# Recognition of a peptidase A2 domain by a nanobody

The target is a peptidase A2 domain-containing protein from the Microgenomates group, possibly represented here by a single domain. The site lay mainly on its β-strands, with adjoining loops at the edges.

Target sequence: MKLKFPYESKPTLNFGNIPTIKLKIEVETPQGFIPLLFLFDTGADVTSLPISSAGKLGINLDKCPKEPMSGYEGGNVEVYLSKLNVKFNKQTFTIPCVFSPNENVPILLGRAGIITRFNIKLDAKNKEITFEEI

Starting nanobody, numbered sequentially along its chain: QVQLVESGGGLVQPGGSLRLSCAASRSLENTLSVGWYRQAPGKERESVASHFWLGTTYYADSVKGRFTISRDNAKNTVYLQMNSLKPEDTAVYYCTTFDFVKMEESWGQGTQVTVSS

Modelled complex:
């Protein structure tokens, strides 16, 4: 079984349009599953959300362990360790995530819990990403 | 909770090396992070190193370049390689894990590292 998502284009000031992979994935909340828009980032080990999103997801950060995590720029941020229950291709499963104080970045879908479940194809010709269940 | 057993501590001279091991009683397949904390007498426990399962690491500034965290999933074991040890590294070292499915944090009993000058 395969899921396909088209690439999107993101305009830039200096580099023209670049391909962007955004996935609308349902996430469980106390009010049921809601769609969230994730930026798929194979450079990210773990899915990352801003701290401000925890409330609407029904996640109590006071009950989440905090750990320091190194940023790419060499600084350290304290993140909250948590999980999301997601619905992906009619299948519901749990992925790990962190909640980060960095509110200026999109919600990132990382590798953990994802690349072990799917063979992933980046198709330049068809401008799409394909997820195939292993 | 998973049971974590640290080993490899001991007495070492400044400039020496030790390798700490942390054996987990169960598979670490749902473990978001593994880490090492330390506590010197009269001080607060501090994070020394963390390893997120696909390679992202954190190191405290005081140990960067000297310590290396790693894991061996086949052996359910976490390691801390400690090089160029200093008297300031003297502490009880604790292994930690976080299971994201169960939302469960686990801690070992600790192993003493003493760097005598």
């Amino acid at each position: 079984m395969k899921l396909k998502f088209p690439y999107e284009s993101k305009p830039t000031l200096n580099f023209g349009n670049i391909p962007t992979i955004k996935l609308k994935i349902e996430v469980e909340t106390p009010q049921g599953f809601i769609p969230l828009l994730f930026l798929f980032d194979t450079g990210a080990d773990v899915t990352s959300l801003p701290i401000s999103s925890a409330g609407k997801l029904g996640i109590n950060l006071d009950k989440c362990p905090k750990e320091p995590m190194s940023g790419y720029e060499g600084g350290n941020v304290e993140v909250y360790l948590s999980k999301l229950n997601v619905k992906f291709n009619k299948q519901t499963f749990t992925i790990p995530c962190v909640f980060s104080p960095n509110e200026n970045v999109p919600i990132l879908l990382g590798r953990a819990g994802i690349i072990t479940r799917f063979n992933i194809k980046l198709d330049a010709k068809n401008k799409e990403i394909t997820f195939e269940e292993i | 909770q998973v049971q974590l057993v640290e080993s490899g501590g001991g007495l070492v001279q400044p400039g020496g090396s030790l390798r700490l091991s942390c054996a987990a009683s169960r598979s670490l397949e749902n473990t978001l992070s593994v880490g090492w904390y330390r506590q010197a007498p009269g001080k607060e426990r501090e994070s020394v190193a963390s390893h997120f399962w696909l390679g992202t690491t954190y190191y405290a500034d005081s140990v960067k370049g000297r310590f290396t965290i790693s894991r061996d999933n086949a052996k359910n074991t976490v390691y801390l390689q400690m090089n160029s040890l200093k008297p300031e590294d003297t502490a009880v070292y604790y292994c930690t894990t976080f299971d994201f499915v169960k939302m469960e944090e686990s801690w070992g009993q600790g192993t003493q590292v003493t760097v005598s000058s």

All structures and outcomes were computed, not measured, with effects on binding inferred from the modelled interfaces. Each variant was made from the best design so far and compared with it.

## The strands around target Glu67

Tyr58Thr, in CDR2, brought a large predicted loss. Tyrosine had rested against target Pro68 and Asn76, which the short threonine probably could not span. The variant could not be placed reliably on the target.

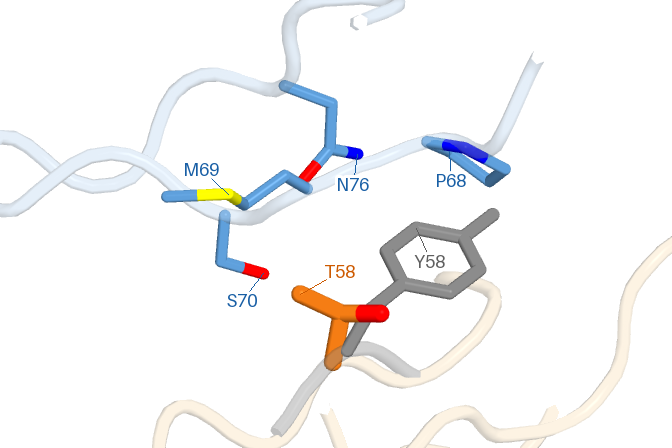
Tyr58Thr laid onto the earlier pose near target Pro68 and Asn76, with the old side chain gray, the new one orange and target residues blue. Only one of the repeated predictions is pictured each time, with dashes for its possible hydrogen bonds; the text counts only contacts that most of the models share.

With Ser33Glu, in CDR1, predicted affinity fell sharply. Serine had hydrogen-bonded to target Glu67, and a second carboxylate there would be expected to repel it. No dependable complex emerged.

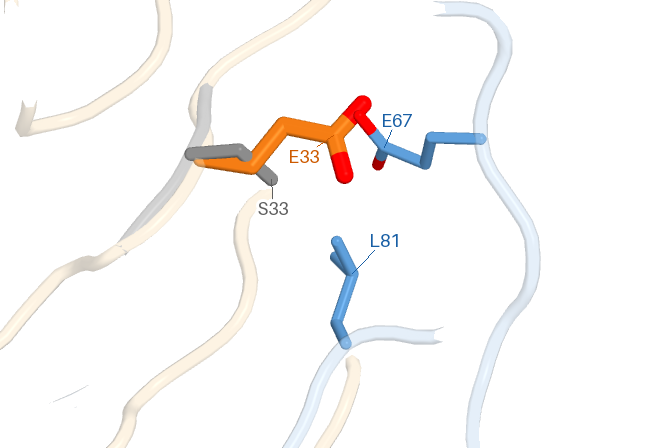
Ser33Glu laid onto the earlier pose beside target Glu67 and Leu81.

Phe100Leu, in CDR3, was predicted to bind far more weakly. The ring had covered target Thr94, Ile95 and Pro96, while the variant's position was uncertain. This patch may need a broad, flat partner, since leucine is also hydrophobic.

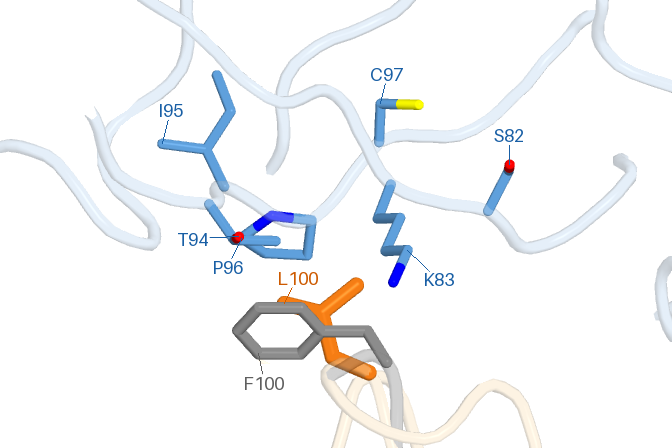
Phe100Leu laid onto the earlier pose at target Thr94, Ile95 and Pro96.

Glu105Arg, also in CDR3, gave a large predicted gain. Glutamate had touched target Pro65 but lay close to the negative Glu67. Arginine formed a salt bridge with Glu67, apparently turning repulsion into attraction, and binder Leu54 also reached target Ile115. The mutation was kept.

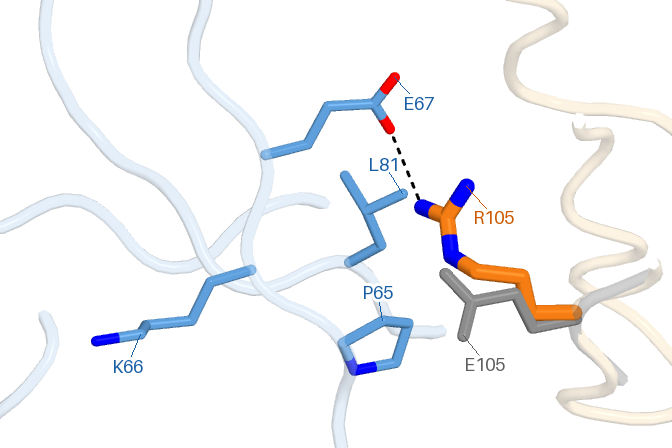
Glu105Arg near target Pro65 and Glu67.

Phe52His/Phe98Asn, in CDR2 and CDR3, greatly reduced predicted binding. Phe52 had lain against target Met69, and Phe98 against Pro65 and Leu81. Polar replacements probably suited these nonpolar surfaces poorly, but the variant had no reliable placement and either mutation could have been responsible.

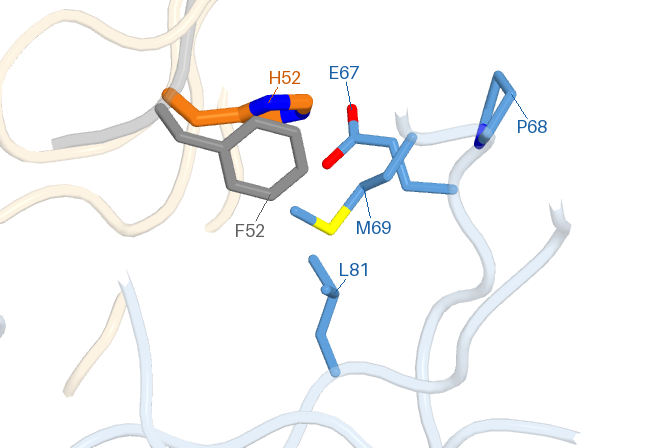
Phe52His beside target Met69 and Leu81.

Predicted affinity rose with Ser33Tyr/Phe100Tyr. Tyr33 retained serine's hydrogen bond to target Glu67 and added packing against Glu67 and Leu81, while Tyr100 preserved the aromatic cover over Thr94 to Pro96. The binder's framework Tyr37 also engaged Glu67, although its Trp53 left target Pro96. The new contacts centered on Glu67, but neither mutation was tested alone. Both were carried forward.

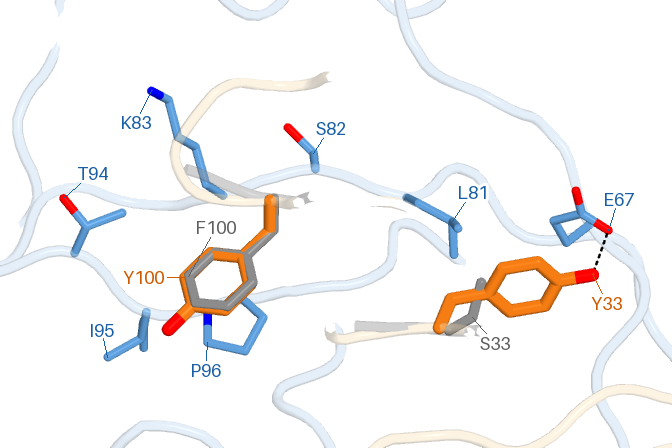
Ser33Tyr/Phe100Tyr with target Glu67, Leu81 and Thr94 to Pro96.

## CDR2 and the loops around target Asp45

Trp53Gly/Leu54Glu, in CDR2, left predicted binding essentially unchanged. Tryptophan's contacts with target Ala112 and Gly113 vanished. Leucine had packed against target Asp45 and Arg111, with a backbone hydrogen bond to Asp45, whereas glutamate only grazed them. These side chains seemed to contribute little, and the pair was not kept.

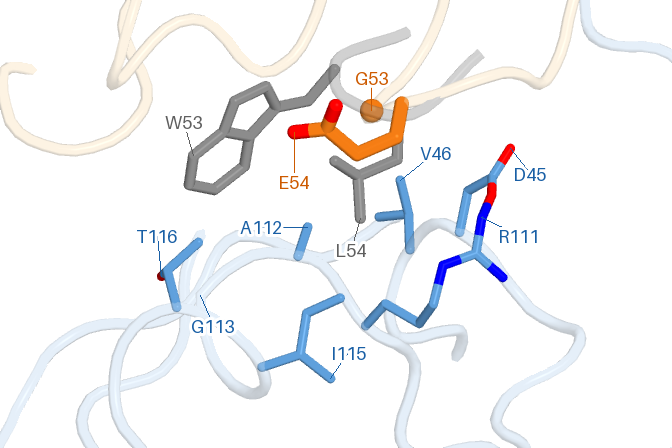
Trp53Gly/Leu54Glu near target Asp45, Arg111, Ala112 and Gly113.

Gly55Asn, next along the loop, also made no appreciable predicted difference and was set aside. The hydrogen bond to target Asp45 survived, as a bond made by the backbone can. Binder Trp53 gained contacts with target Arg111 and Ile115, while Leu54 lost its packing on Asp45 and Arg111.

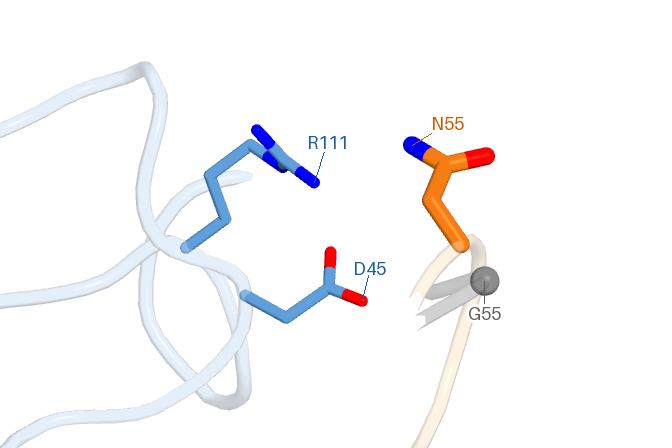
Gly55Asn near target Asp45 and Arg111.

For Leu32Asn/Phe52Gly, in CDR1 and CDR2, predicted affinity was much lower. Leucine had contacted target Val46 and Pro96, and phenylalanine Met69 and Leu81. Removing two hydrophobic side chains at once plausibly explains why no convincing complex was found, though their shares could not be separated.

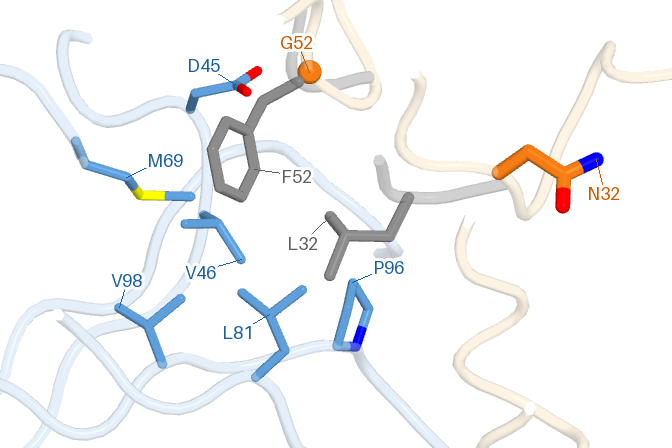
Leu32Asn/Phe52Gly among target Val46, Met69, Leu81 and Pro96.

Phe52Tyr/Leu54Ser was predicted to bind about as tightly as the best design so far. Tyrosine kept the ring against target Met69 and Leu81 and hydrogen-bonded to the Pro68 backbone. Serine held the backbone bond to Asp45 but traded leucine's packing for a hydrogen bond to Arg111. The new bonds may only have replaced ones made with water, and neither mutation was retained.

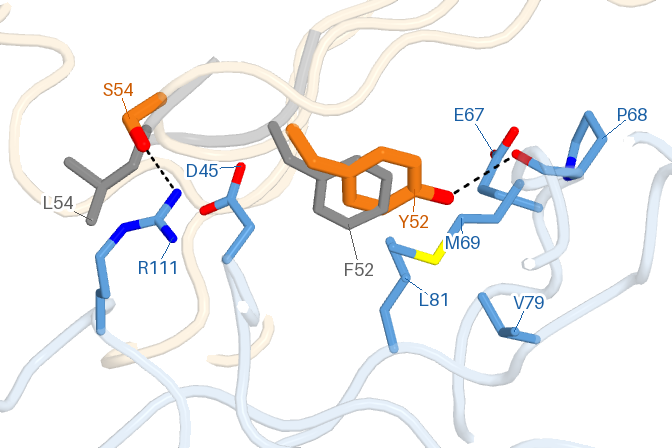
Phe52Tyr/Leu54Ser with target Asp45, Pro68, Met69, Leu81 and Arg111.

With Trp53Leu/Leu54Glu, predicted affinity held steady. Leu53 reached target Ala112 but no longer Gly113, Glu54 again made only glancing contacts, and binder Gly55 lost its bond to target Asp45. The loop tip again appeared tolerant, and the best design so far stood.

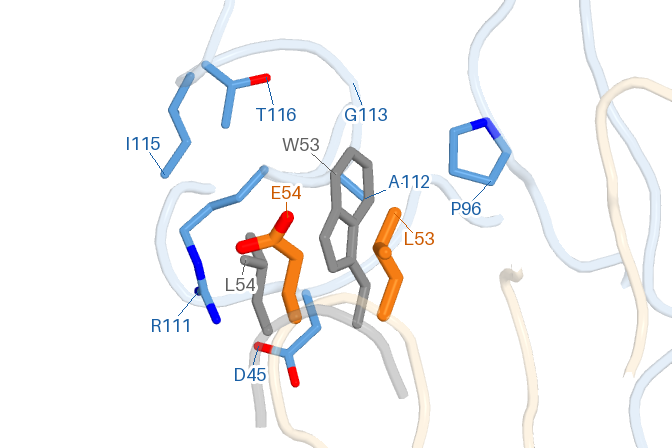
Trp53Leu/Leu54Glu near target Asp45, Arg111 and Ala112.

## The surface at target Met69 and Ser70

A large predicted loss followed Thr56Tyr/Phe98Leu, in CDR2 and CDR3. Tyr56 kept the backbone bond and packing at target Asp45 and reached Met69, but lacked threonine's side-chain hydrogen bond to Asp45. Leu98 still touched target Pro65 and Leu81, while binder Tyr33 lost contact with Leu81. Crowding at 56 or a poorer fit at 98 was possible, but the contacts did not account for so large an effect.

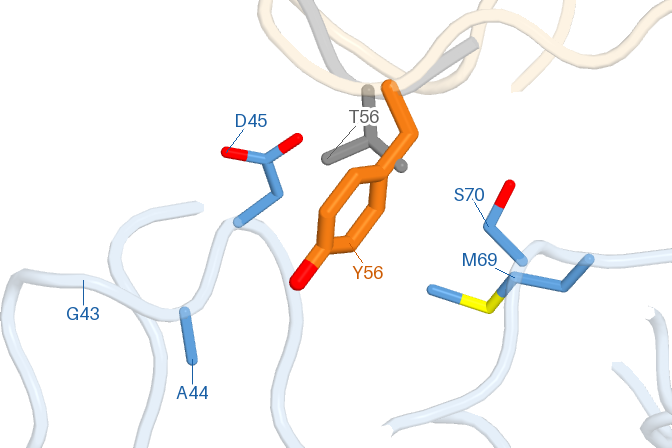
Thr56Tyr near target Asp45, Met69 and Ser70.

Thr57Lys, in CDR2, left predicted binding unchanged and was not adopted. Both residues bonded to target Ser70 through the backbone, so the side chain probably mattered little.

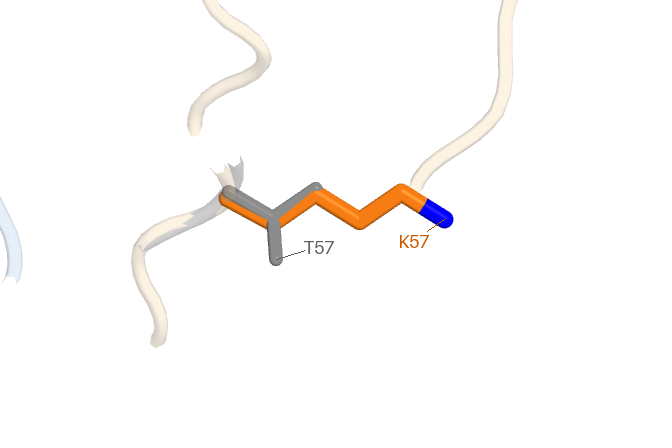
Thr57Lys, with no target residue close enough to be drawn.

Phe52Ile/Thr56Asn, both in CDR2, improved predicted binding. Isoleucine stayed against target Met69 but gave up Leu81, suggesting that a ring was dispensable here. Asparagine kept the backbone bond to Asp45 and exchanged threonine's other Asp45 contacts for packing on Met69 and a hydrogen bond to the Ser70 backbone. Binder Trp53 regained target Pro96, while Leu54 lost packing. The gain belonged to the pair, and both were kept.

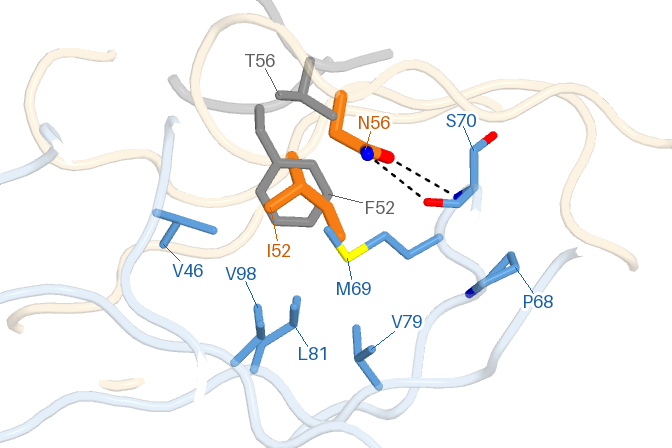
Phe52Ile/Thr56Asn with target Met69, Ser70 and Leu81.

Predicted affinity was lower for Asn56Ala/Tyr58Leu, in the same loop. Alanine retained only the backbone bond to target Asp45, losing Met69 and Ser70. Leucine still met Pro68 and Asn76 and added Met69, but binder Ser47, Trp53 and Gly55 each lost a contact. Either the missing amide or the missing ring could have loosened the fit.

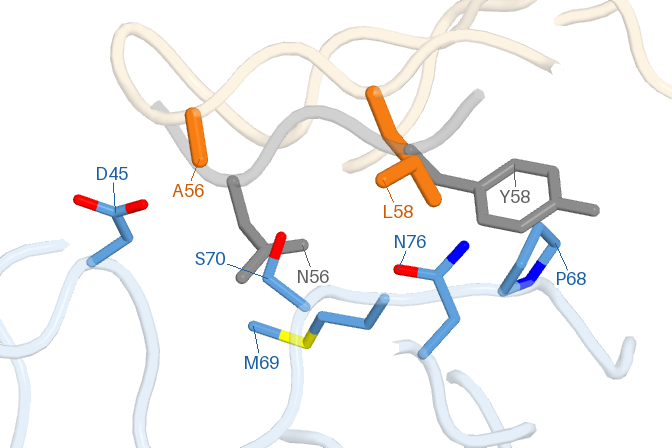
Asn56Ala/Tyr58Leu near target Pro68, Met69, Ser70 and Asn76.

## CDR3 at target Lys83

Met103Glu, in CDR3, produced neither a predicted gain nor a loss and was not kept. Methionine had packed against target Ser82 and Lys83, whereas glutamate touched only Lys83 and formed a salt bridge with it. The cost of desolvating the charges and the lost packing may have offset that attraction.

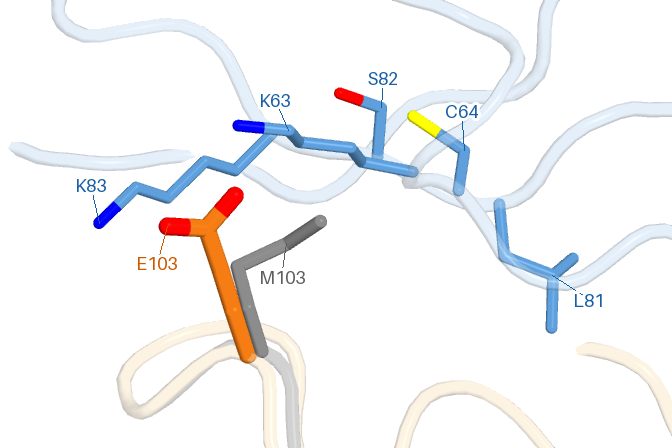
Met103Glu beside target Ser82 and Lys83.

## The interface as a whole

The best design overall carried Ser33Tyr/Phe52Ile/Thr56Asn/Phe100Tyr/Glu105Arg. It had a confidently modelled interface and was predicted to bind far more tightly than the starting nanobody.

Final sequence: QVQLVESGGGLVQPGGSLRLSCAASRSLENTLYVGWYRQAPGKERESVASHIWLGNTYYADSVKGRFTISRDNAKNTVYLQMNSLKPEDTAVYYCTTFDYVKMERSWGQGTQVTVSS

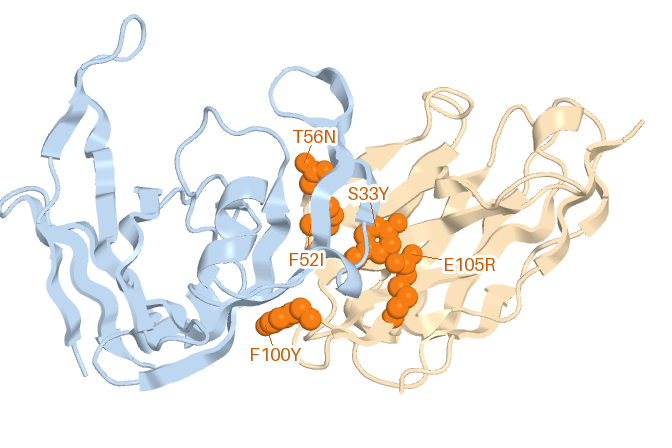
The final complex, with the target pale blue, the binder pale orange and side chains that differ from the start shown as orange spheres.

The predictions favored meeting target Glu67 with positive charge and hydrogen-bond donors, supplied by binder Arg105, Tyr33 and Tyr37. They favored aromatic rings at binder position 100, over target Thr94 to Pro96, and at 58, over Pro68 and Asn76. The better designs also kept Leu32 and Phe98 against the target's nonpolar surface, with a sizeable hydrophobic residue at 52 facing Met69. Asparagine at 56 reached the target's Ser70 backbone, although this evidence came from paired mutations.

Binder positions 53 to 55, 57 and 103 tolerated the replacements tried, and added polar contacts there brought no predicted gain. What the predictions disfavored was acidic side chains beside target Glu67, and shrinking the aromatic and hydrophobic residues over the strands to small or polar ones.